The target is a DUF3168 domain-containing protein from a Planctomycetota bacterium.

Target sequence: MSFHDDLVLQLRADLAQALSVPAIAVYAGREPQKVTRQGLEVWILPLQTEQRGRGGGDQVKVHPYELHVRLKARREGDKTGAAQLDTVRQALETLRQRYDGTRPFASALPSLIAVRVEEASLDDDAGDDDLLDGALLLRALER

Starting binder sequence: SSIKDSLEKGYAIVYLNGKPIKLDLTNYEFVEEPNGKALVMLPTGEKNPDGTLKVTVYIIDTKTDKVLEKEEL

Co-folded model of the target and the binder:
Amino acid sequence: MSFHDDLVLQLRADLAQALSVPAIAVYAGREPQKVTRQGLEVWILPLQTEQRGRGGGDQVKVHPYELHVRLKARREGDKTGAAQLDTVRQALETLRQRYDGTRPFASALPSLIAVRVEEASLDDDAGDDDLLDGALLLRALER
Amino acid sequence: SSIKDSLEKGYAIVYLNGKPIKLDLTNYEFVEEPNGKALVMLPTGEKNPDGTLKVTVYIIDTKTDKVLEKEEL
Repeated sequence: MSFHDDLVLQLRADLAQALSVPAIAVYAGREPQKVTRQGLEVWILPLQTEQRGRGGGDQVKVHPYELHVRLKARREGDKTGAAQLDTVRQALETLRQRYDGTRPFASALPSLIAVRVEEASLDDDAGDDDLLDGALLLRALER
Repeated sequence: SSIKDSLEKGYAIVYLNGKPIKLDLTNYEFVEEPNGKALVMLPTGEKNPDGTLKVTVYIIDTKTDKVLEKEEL
């Protein structure tokens, strides 16, 4: 299995634990056409792997992922309720604290240098799909 | 303090378990510093059994200059 496959396996389990959601709520790959489950979900979108290094040698492989924390919104009065926005915002901060500059999975992935979190965004409008989506960019650094 | 800003002078002073240590930055392998947490990868001068260069990786809180993690790879 590739480093990517192993990392996604670890990340799915760890995200489920971190956010206290069932394993089926954490998935990777293609965006689902429809989200119907109530409660938090995490969609892992793998991006293009890069190589970086000083002096022309590629010492580090960078595996970027968008982590999309999603919540099926309920209509509560005018718009998306403040509690639902807070839930997604708190989940994003939980993941930032867990992954920014840490070495999770060191035993399972001995070539993992660290994971980093670079960006986070939250669309505060659930839109026509009634789906809140907060995203952060996770980068796994492989030697 | 910013580790990237220290690259020109070739060293940084950081705190490992409350004690100051001097990082030699003259031959760093990799440095990045997003969100006030620097990742610094420094050669040890040795090789691993598989022939790759042995490095020390530090994760440093640049607001406090504390080493949060240290690992040899």

All structures and binding effects described here are computed predictions, not experimental findings.

## Variant 1: positions 26 and 39

The starting binder, our first template, receives Thr26 to Trp and Leu39 to Tyr. Its loop residue Thr26 makes a backbone hydrogen bond to target Arg54, while its strand residue Leu39 rests against target Ile113.

The predicted effect on binding is strongly negative. No reliable bound arrangement emerges, and either larger side chain could be hard to accommodate.

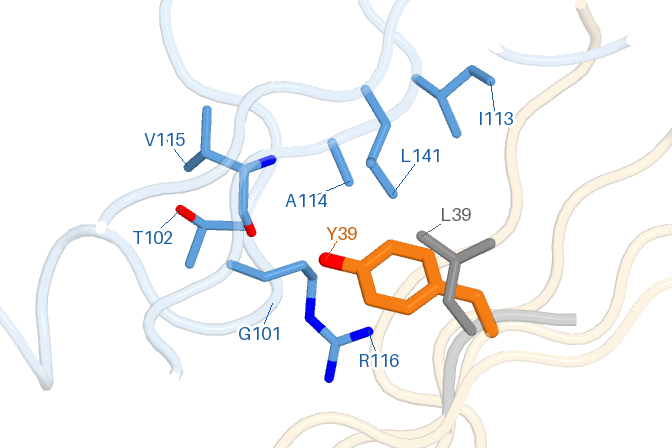
Leu39 to Tyr on the template's pose, with the old side chain gray, the new one orange, and target residues including Ile113 and Arg116 blue. Only one of the repeated predictions is pictured each time, with dashes for its possible hydrogen bonds; a bond that most other predictions lack is treated as absent in the text.

## Variant 2: positions 25 and 48

Leu25 to Ile and Asn48 to Asp both fall in binder loops. The leucine has no lasting target contact, and the asparagine only grazes target Arg143.

The pair yields a binder predicted to grip far less firmly than the template. Its placement is uncertain, and the sparse original contacts do not explain the loss.

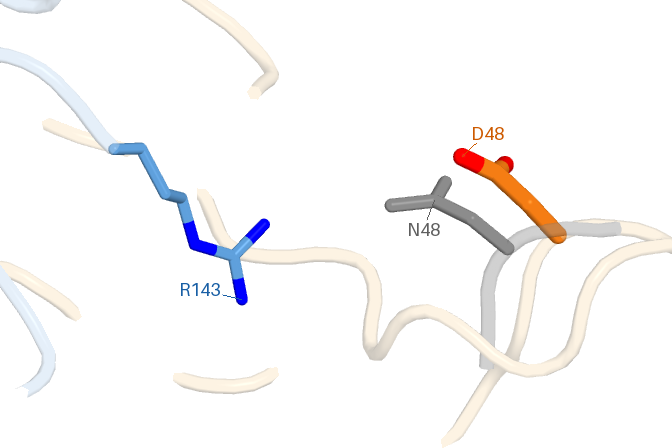
Asn48 to Asp on the template's pose, beside target Arg143.

## Variant 3: positions 28 and 35

Tyr28 to Asp replaces a loop residue that leans on target Arg54 and makes a backbone hydrogen bond to it. Asn35 to Trp replaces one that bonds to the backbone of target Val117.

This binder is expected to stick worse than the template. With no dependable complex to inspect, the loss of either side-chain contact is a plausible cause.

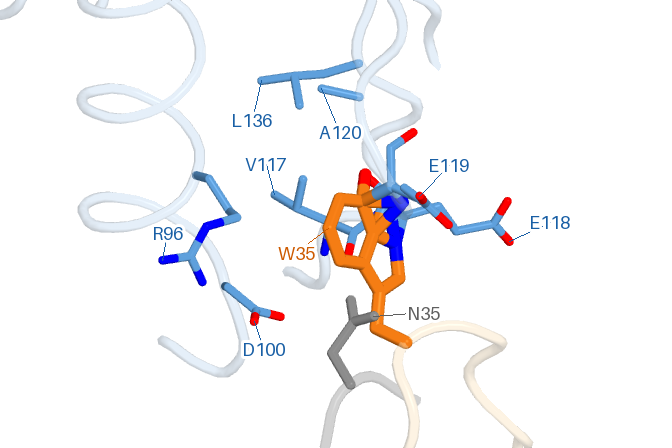
Asn35 to Trp near target Asp100, Val117 and Glu118.

## Variant 4: positions 53 and 71

Next come Leu53 to Asn and Glu71 to Gln. The loop leucine hydrogen-bonds through its backbone to target Arg143, and the strand glutamate lies against target Arg103.

In the model, the pair favors binding, and this variant becomes the template. Binder Asn53 keeps the backbone bond, while Gln71 adds hydrogen bonds to target Arg103 and the backbone of target Ile113. Binder Glu29 also gains a salt bridge to target Arg143. These polar links may help, though neither substitution is tested alone.

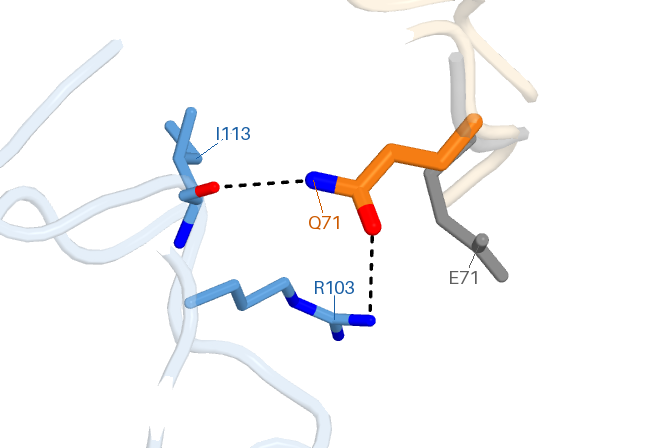
Glu71 to Gln with target Arg103 and Ile113.

## Variant 5: positions 30 and 69

Phe30 to Tyr changes a strand residue resting on target Arg52 and Val60. Glu69 to Phe changes one that just brushes target Gly101, Thr102 and Arg103.

The computed effect is positive, and both substitutions join the template. Binder Tyr30 additionally reaches target Gly53, and Phe69 settles against target Arg103. Other contacts shift too: binder Lys37 gains a salt bridge to target Asp100, while Gln71 loses its new hydrogen bonds. Broader packing may outweigh that loss.

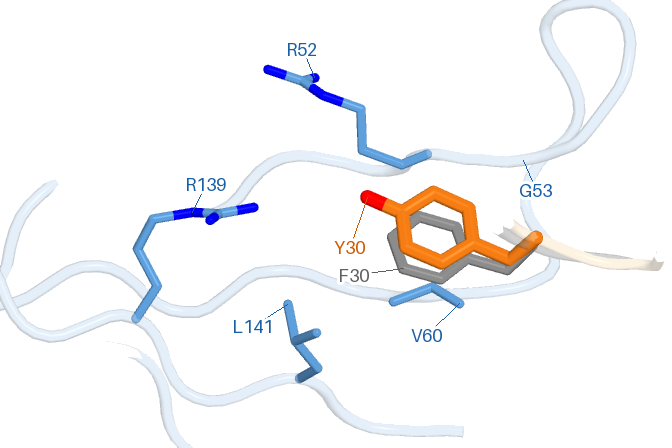
Phe30 to Tyr near target Arg52, Gly53 and Val60.

## Variant 6: positions 28, 35 and 59

This variant combines Tyr28 to Arg, Asn35 to Val and Ile59 to Pro. The old residues contact, respectively, target Arg54, the backbone of target Val117 and Glu118, and target Gly101.

The modelled grip is far weaker than the template's, with no convincing placement. Each substitution is suspect: arginine brings like charges together, valine lacks a hydrogen-bonding side chain, and proline tends to disrupt strands.

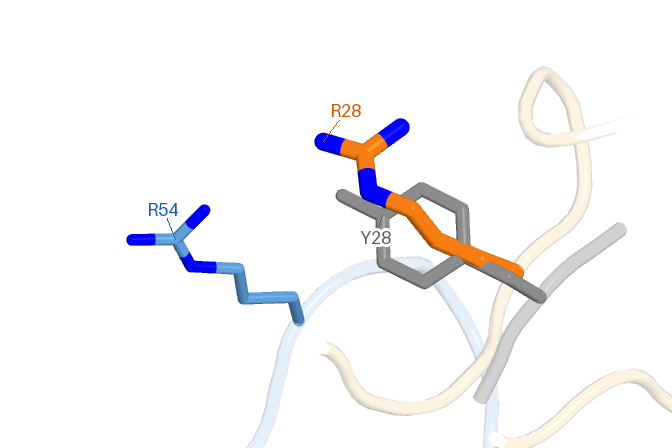
Tyr28 to Arg beside target Arg54.

## Variant 7: positions 26, 30 and 52

Here Thr26 to Trp accompanies Tyr30 to Asn and Thr52 to Glu. In the template, Thr26 bonds to target Arg54, Tyr30 covers target Arg52, Gly53 and Val60, and loop residue Thr52 skims target Arg143.

The binder is predicted to stick far worse than the template and cannot be placed reliably. Losing the aromatic ring may be costly, though the tryptophan, shared with variant 1, could also be responsible.

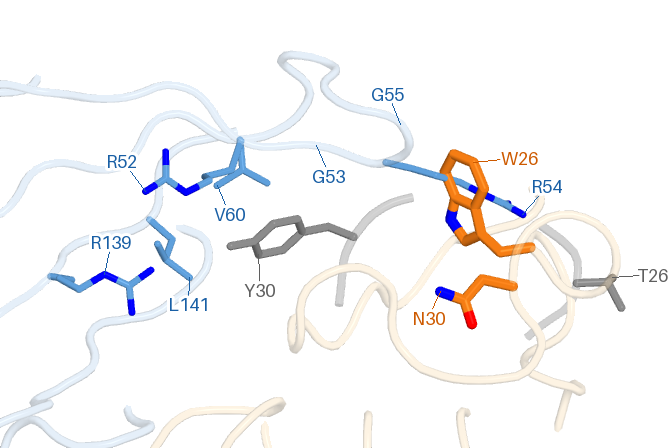
Thr26 to Trp and Tyr30 to Asn on the template's pose, near target Arg52, Arg54 and Val60.

## Variant 8: positions 29 and 69

Glu29 to Pro is paired with Phe69 to Ile. The strand glutamate shares a backbone-to-backbone hydrogen bond with target Arg54 and a salt bridge with target Arg143. The phenylalanine rests on target Arg103.

The pair appears highly unfavorable to predicted binding. Both new residues make only glancing contact, and binder Thr26 and Tyr28 lose their backbone bonds to target Arg54, with Tyr28 bonding to target Gly56 instead. Proline has neither a backbone NH nor a charge, which may explain the rearrangement.

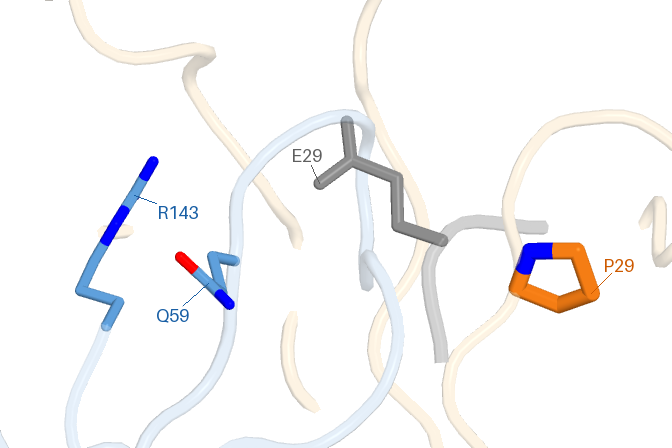
Glu29 to Pro with target Gln59 and Arg143.

## Variant 9: positions 55 and 73

Val55 to Ala shortens a strand residue lying against target Arg143. Leu73 to Trp enlarges the binder's terminal residue, which touches target Ile113 and makes a backbone bond to target Arg143.

The modelled effect is strongly negative. The tryptophan spreads over target Arg103 and Pro110 through Ile113 but loses the backbone bond, and the alanine hardly reaches target Arg143. The wider contact apparently cannot compensate for the losses at that arginine.

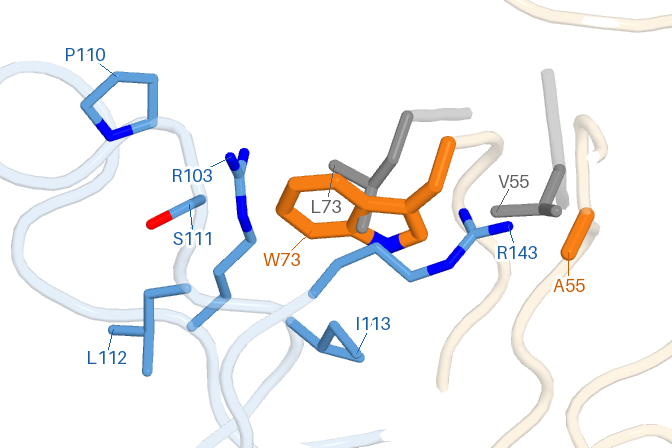
Leu73 to Trp and Val55 to Ala near target Arg103, Ile113 and Arg143.

## Variant 10: position 55

Val55 to Thr swaps a methyl group for a hydroxyl in the side chain pressed against target Arg143.

This yields a binder expected to grip less firmly than the template. The threonine hydrogen-bonds to the arginine, but binder Glu29 loses its backbone bond to target Arg54. Since the two side chains have similar shapes, nonpolar contact seems more useful here than a hydrogen bond.

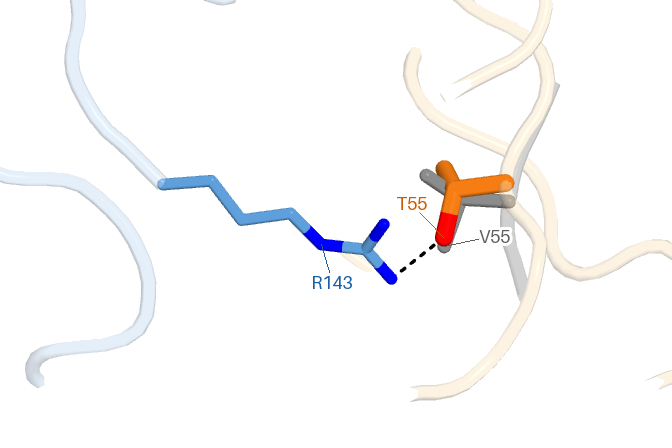
Val55 to Thr beside target Arg143.

## Variant 11: positions 34, 39 and 53

The substitutions are Pro34 to Lys, Leu39 to Ile and Asn53 to Asp. The proline and leucine, both in strands, touch target Arg116, and the asparagine's backbone bonds to target Arg143.

The binder bearing all three is predicted to stick better and becomes the template. Its Lys34 makes a salt bridge to target Glu118 and a backbone bond to target Arg116. Its Ile39 touches target Ala114 and Arg116, and its Asp53 keeps the backbone bond. The new charge pair and packing may both contribute, although binder Lys37 loses its salt bridge.

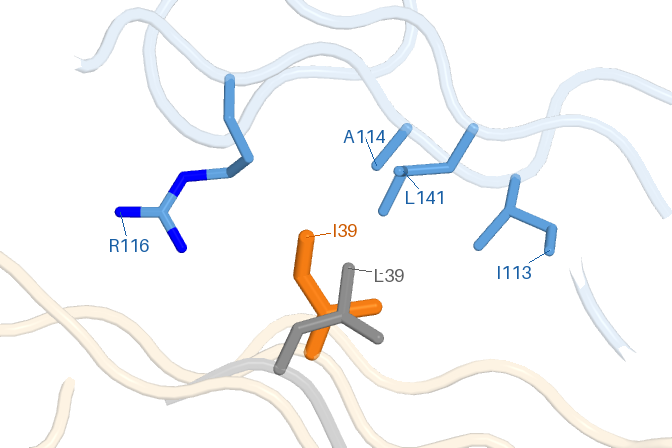
Leu39 to Ile near target Ile113, Ala114 and Arg116.

## Variant 12: position 34

Lys34 to Phe puts an aromatic ring in place of the residue bonded to target Arg116 and Glu118.

Placed in the template, it is computed to be unfavorable to binding. The ring lies against target Asp100, Gly101 and Arg116, but the salt bridge and backbone bond disappear. This suggests that the lysine's polar contacts are worth more than the added packing.

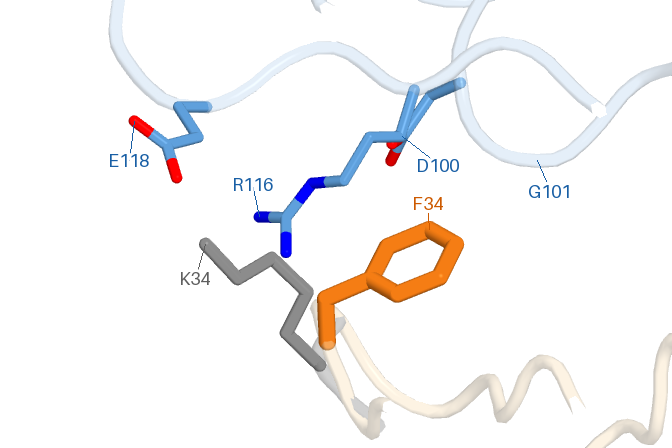
Lys34 to Phe with target Asp100, Gly101, Arg116 and Glu118.

## Variant 13: position 69

Phe69 to Leu exchanges the ring resting on target Arg103 for a smaller aliphatic side chain.

The predicted effect is positive, and the leucine enters the template. It keeps the contact with target Arg103, which binder Gln71 now touches as well. Leucine may be long enough to reach the arginine while leaving room for its neighbor.

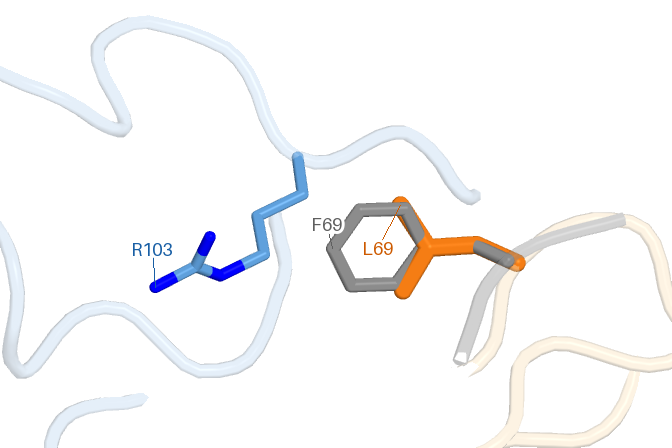
Phe69 to Leu beside target Arg103.

## Variant 14: positions 29, 32 and 59

Three strand residues change: Glu29 to Ser, Glu32 to Asn and Ile59 to Trp. The first pairs backbones with target Arg54, the second forms salt bridges with target Arg116 and Arg139, and the third sits against target Gly101 and Thr102.

The result is a far weaker predicted grip than the template's, with no trustworthy complex. Lost salt bridges or crowding by the tryptophan are plausible causes.

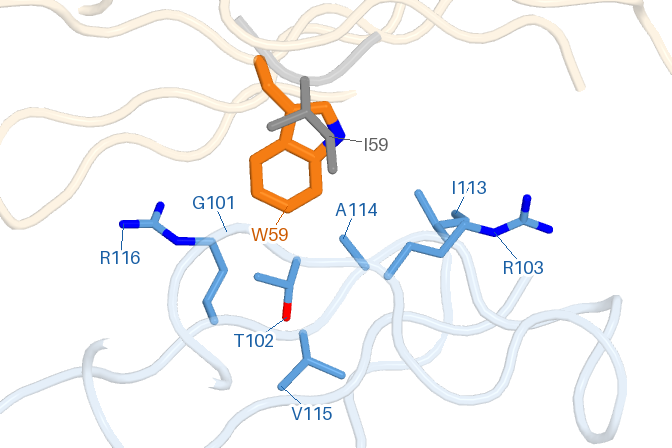
Ile59 to Trp near target Gly101, Thr102 and Arg103.

## Variant 15: position 55

Val55 to Asp places a negative charge where the valine meets target Arg143.

This binder sticks worse than the template in the model. A salt bridge to the arginine forms, but binder Thr26 and Glu29 lose their backbone bonds to target Arg54, and Tyr30 leaves target Arg52. As with threonine, a local polar gain seems to cost contacts elsewhere.

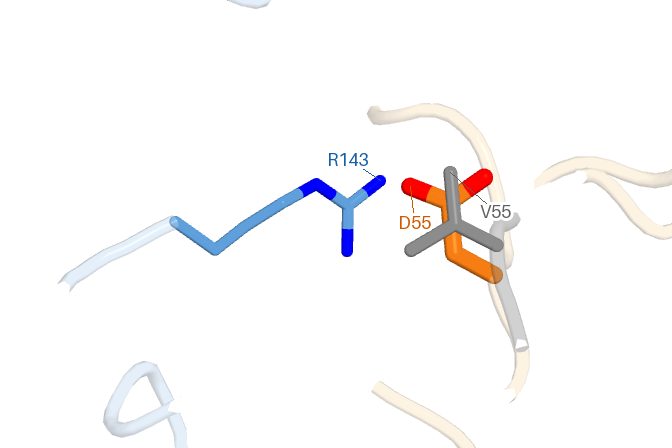
Val55 to Asp beside target Arg143.

## Variant 16: position 41

Met41 to Arg alters a strand residue nestled against target Ile113 and Arg143.

The substitution is predicted to be highly unfavorable to binding, and no clear bound arrangement results. A positive charge probably fits poorly between a hydrophobic side chain and another arginine.

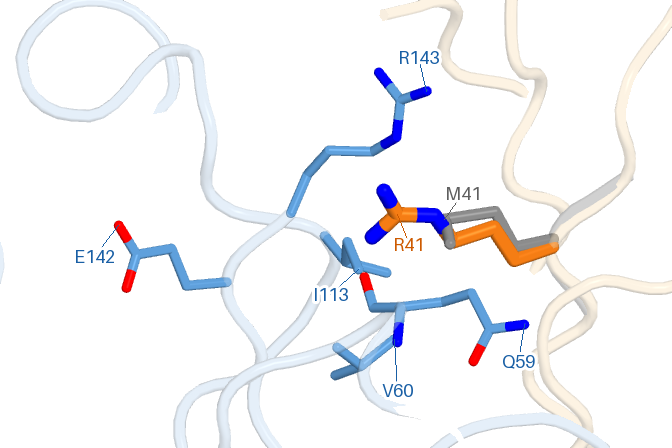
Met41 to Arg on the template's pose, near target Val60, Ile113 and Arg143.

## What the target wants

The best design overall is variant 13, predicted to bind far better than the start. It carries Phe30 to Tyr, Pro34 to Lys, Leu39 to Ile, Leu53 to Asp, Glu69 to Leu and Glu71 to Gln.

Final binder sequence: SSIKDSLEKGYAIVYLNGKPIKLDLTNYEYVEEKNGKAIVMLPTGEKNPDGTDKVTVYIIDTKTDKVLLKQEL

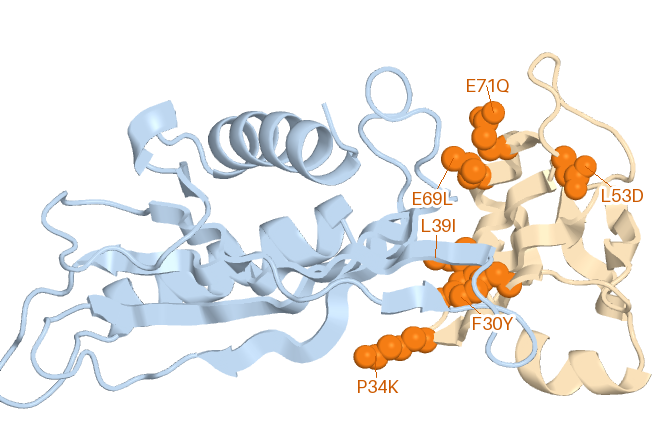
The final complex, with the target pale blue, the binder pale orange, and side chains that differ from the start as orange spheres.

Although this site is rich in arginines, the predictions favor medium-sized nonpolar side chains across much of it. Binder Met41, Val57 and Leu73 gather around target Ile113, while binder Ile39 and Ile59 cover target Ala114 and Gly101, respectively. Arginines serve as packing surfaces too. Against target Arg143, valine is preferred to threonine or aspartate at binder position 55, and against target Arg103, leucine is preferred to phenylalanine at position 69.

The favored design uses charge selectively, with its Glu32 pairing with target Arg116 and Arg139, and its Lys34 with target Glu118. It also keeps an aromatic ring at position 30, a glutamine at 71 against target Arg103, and backbone bonds from positions 26, 28 and 29 to target Arg54 and from 53 to target Arg143.

The predictions argue most directly against arginine at binder position 41, polar side chains at 55 and phenylalanine at 34. New prolines in strands and tryptophans at the interface also look risky, though these appear only alongside other substitutions.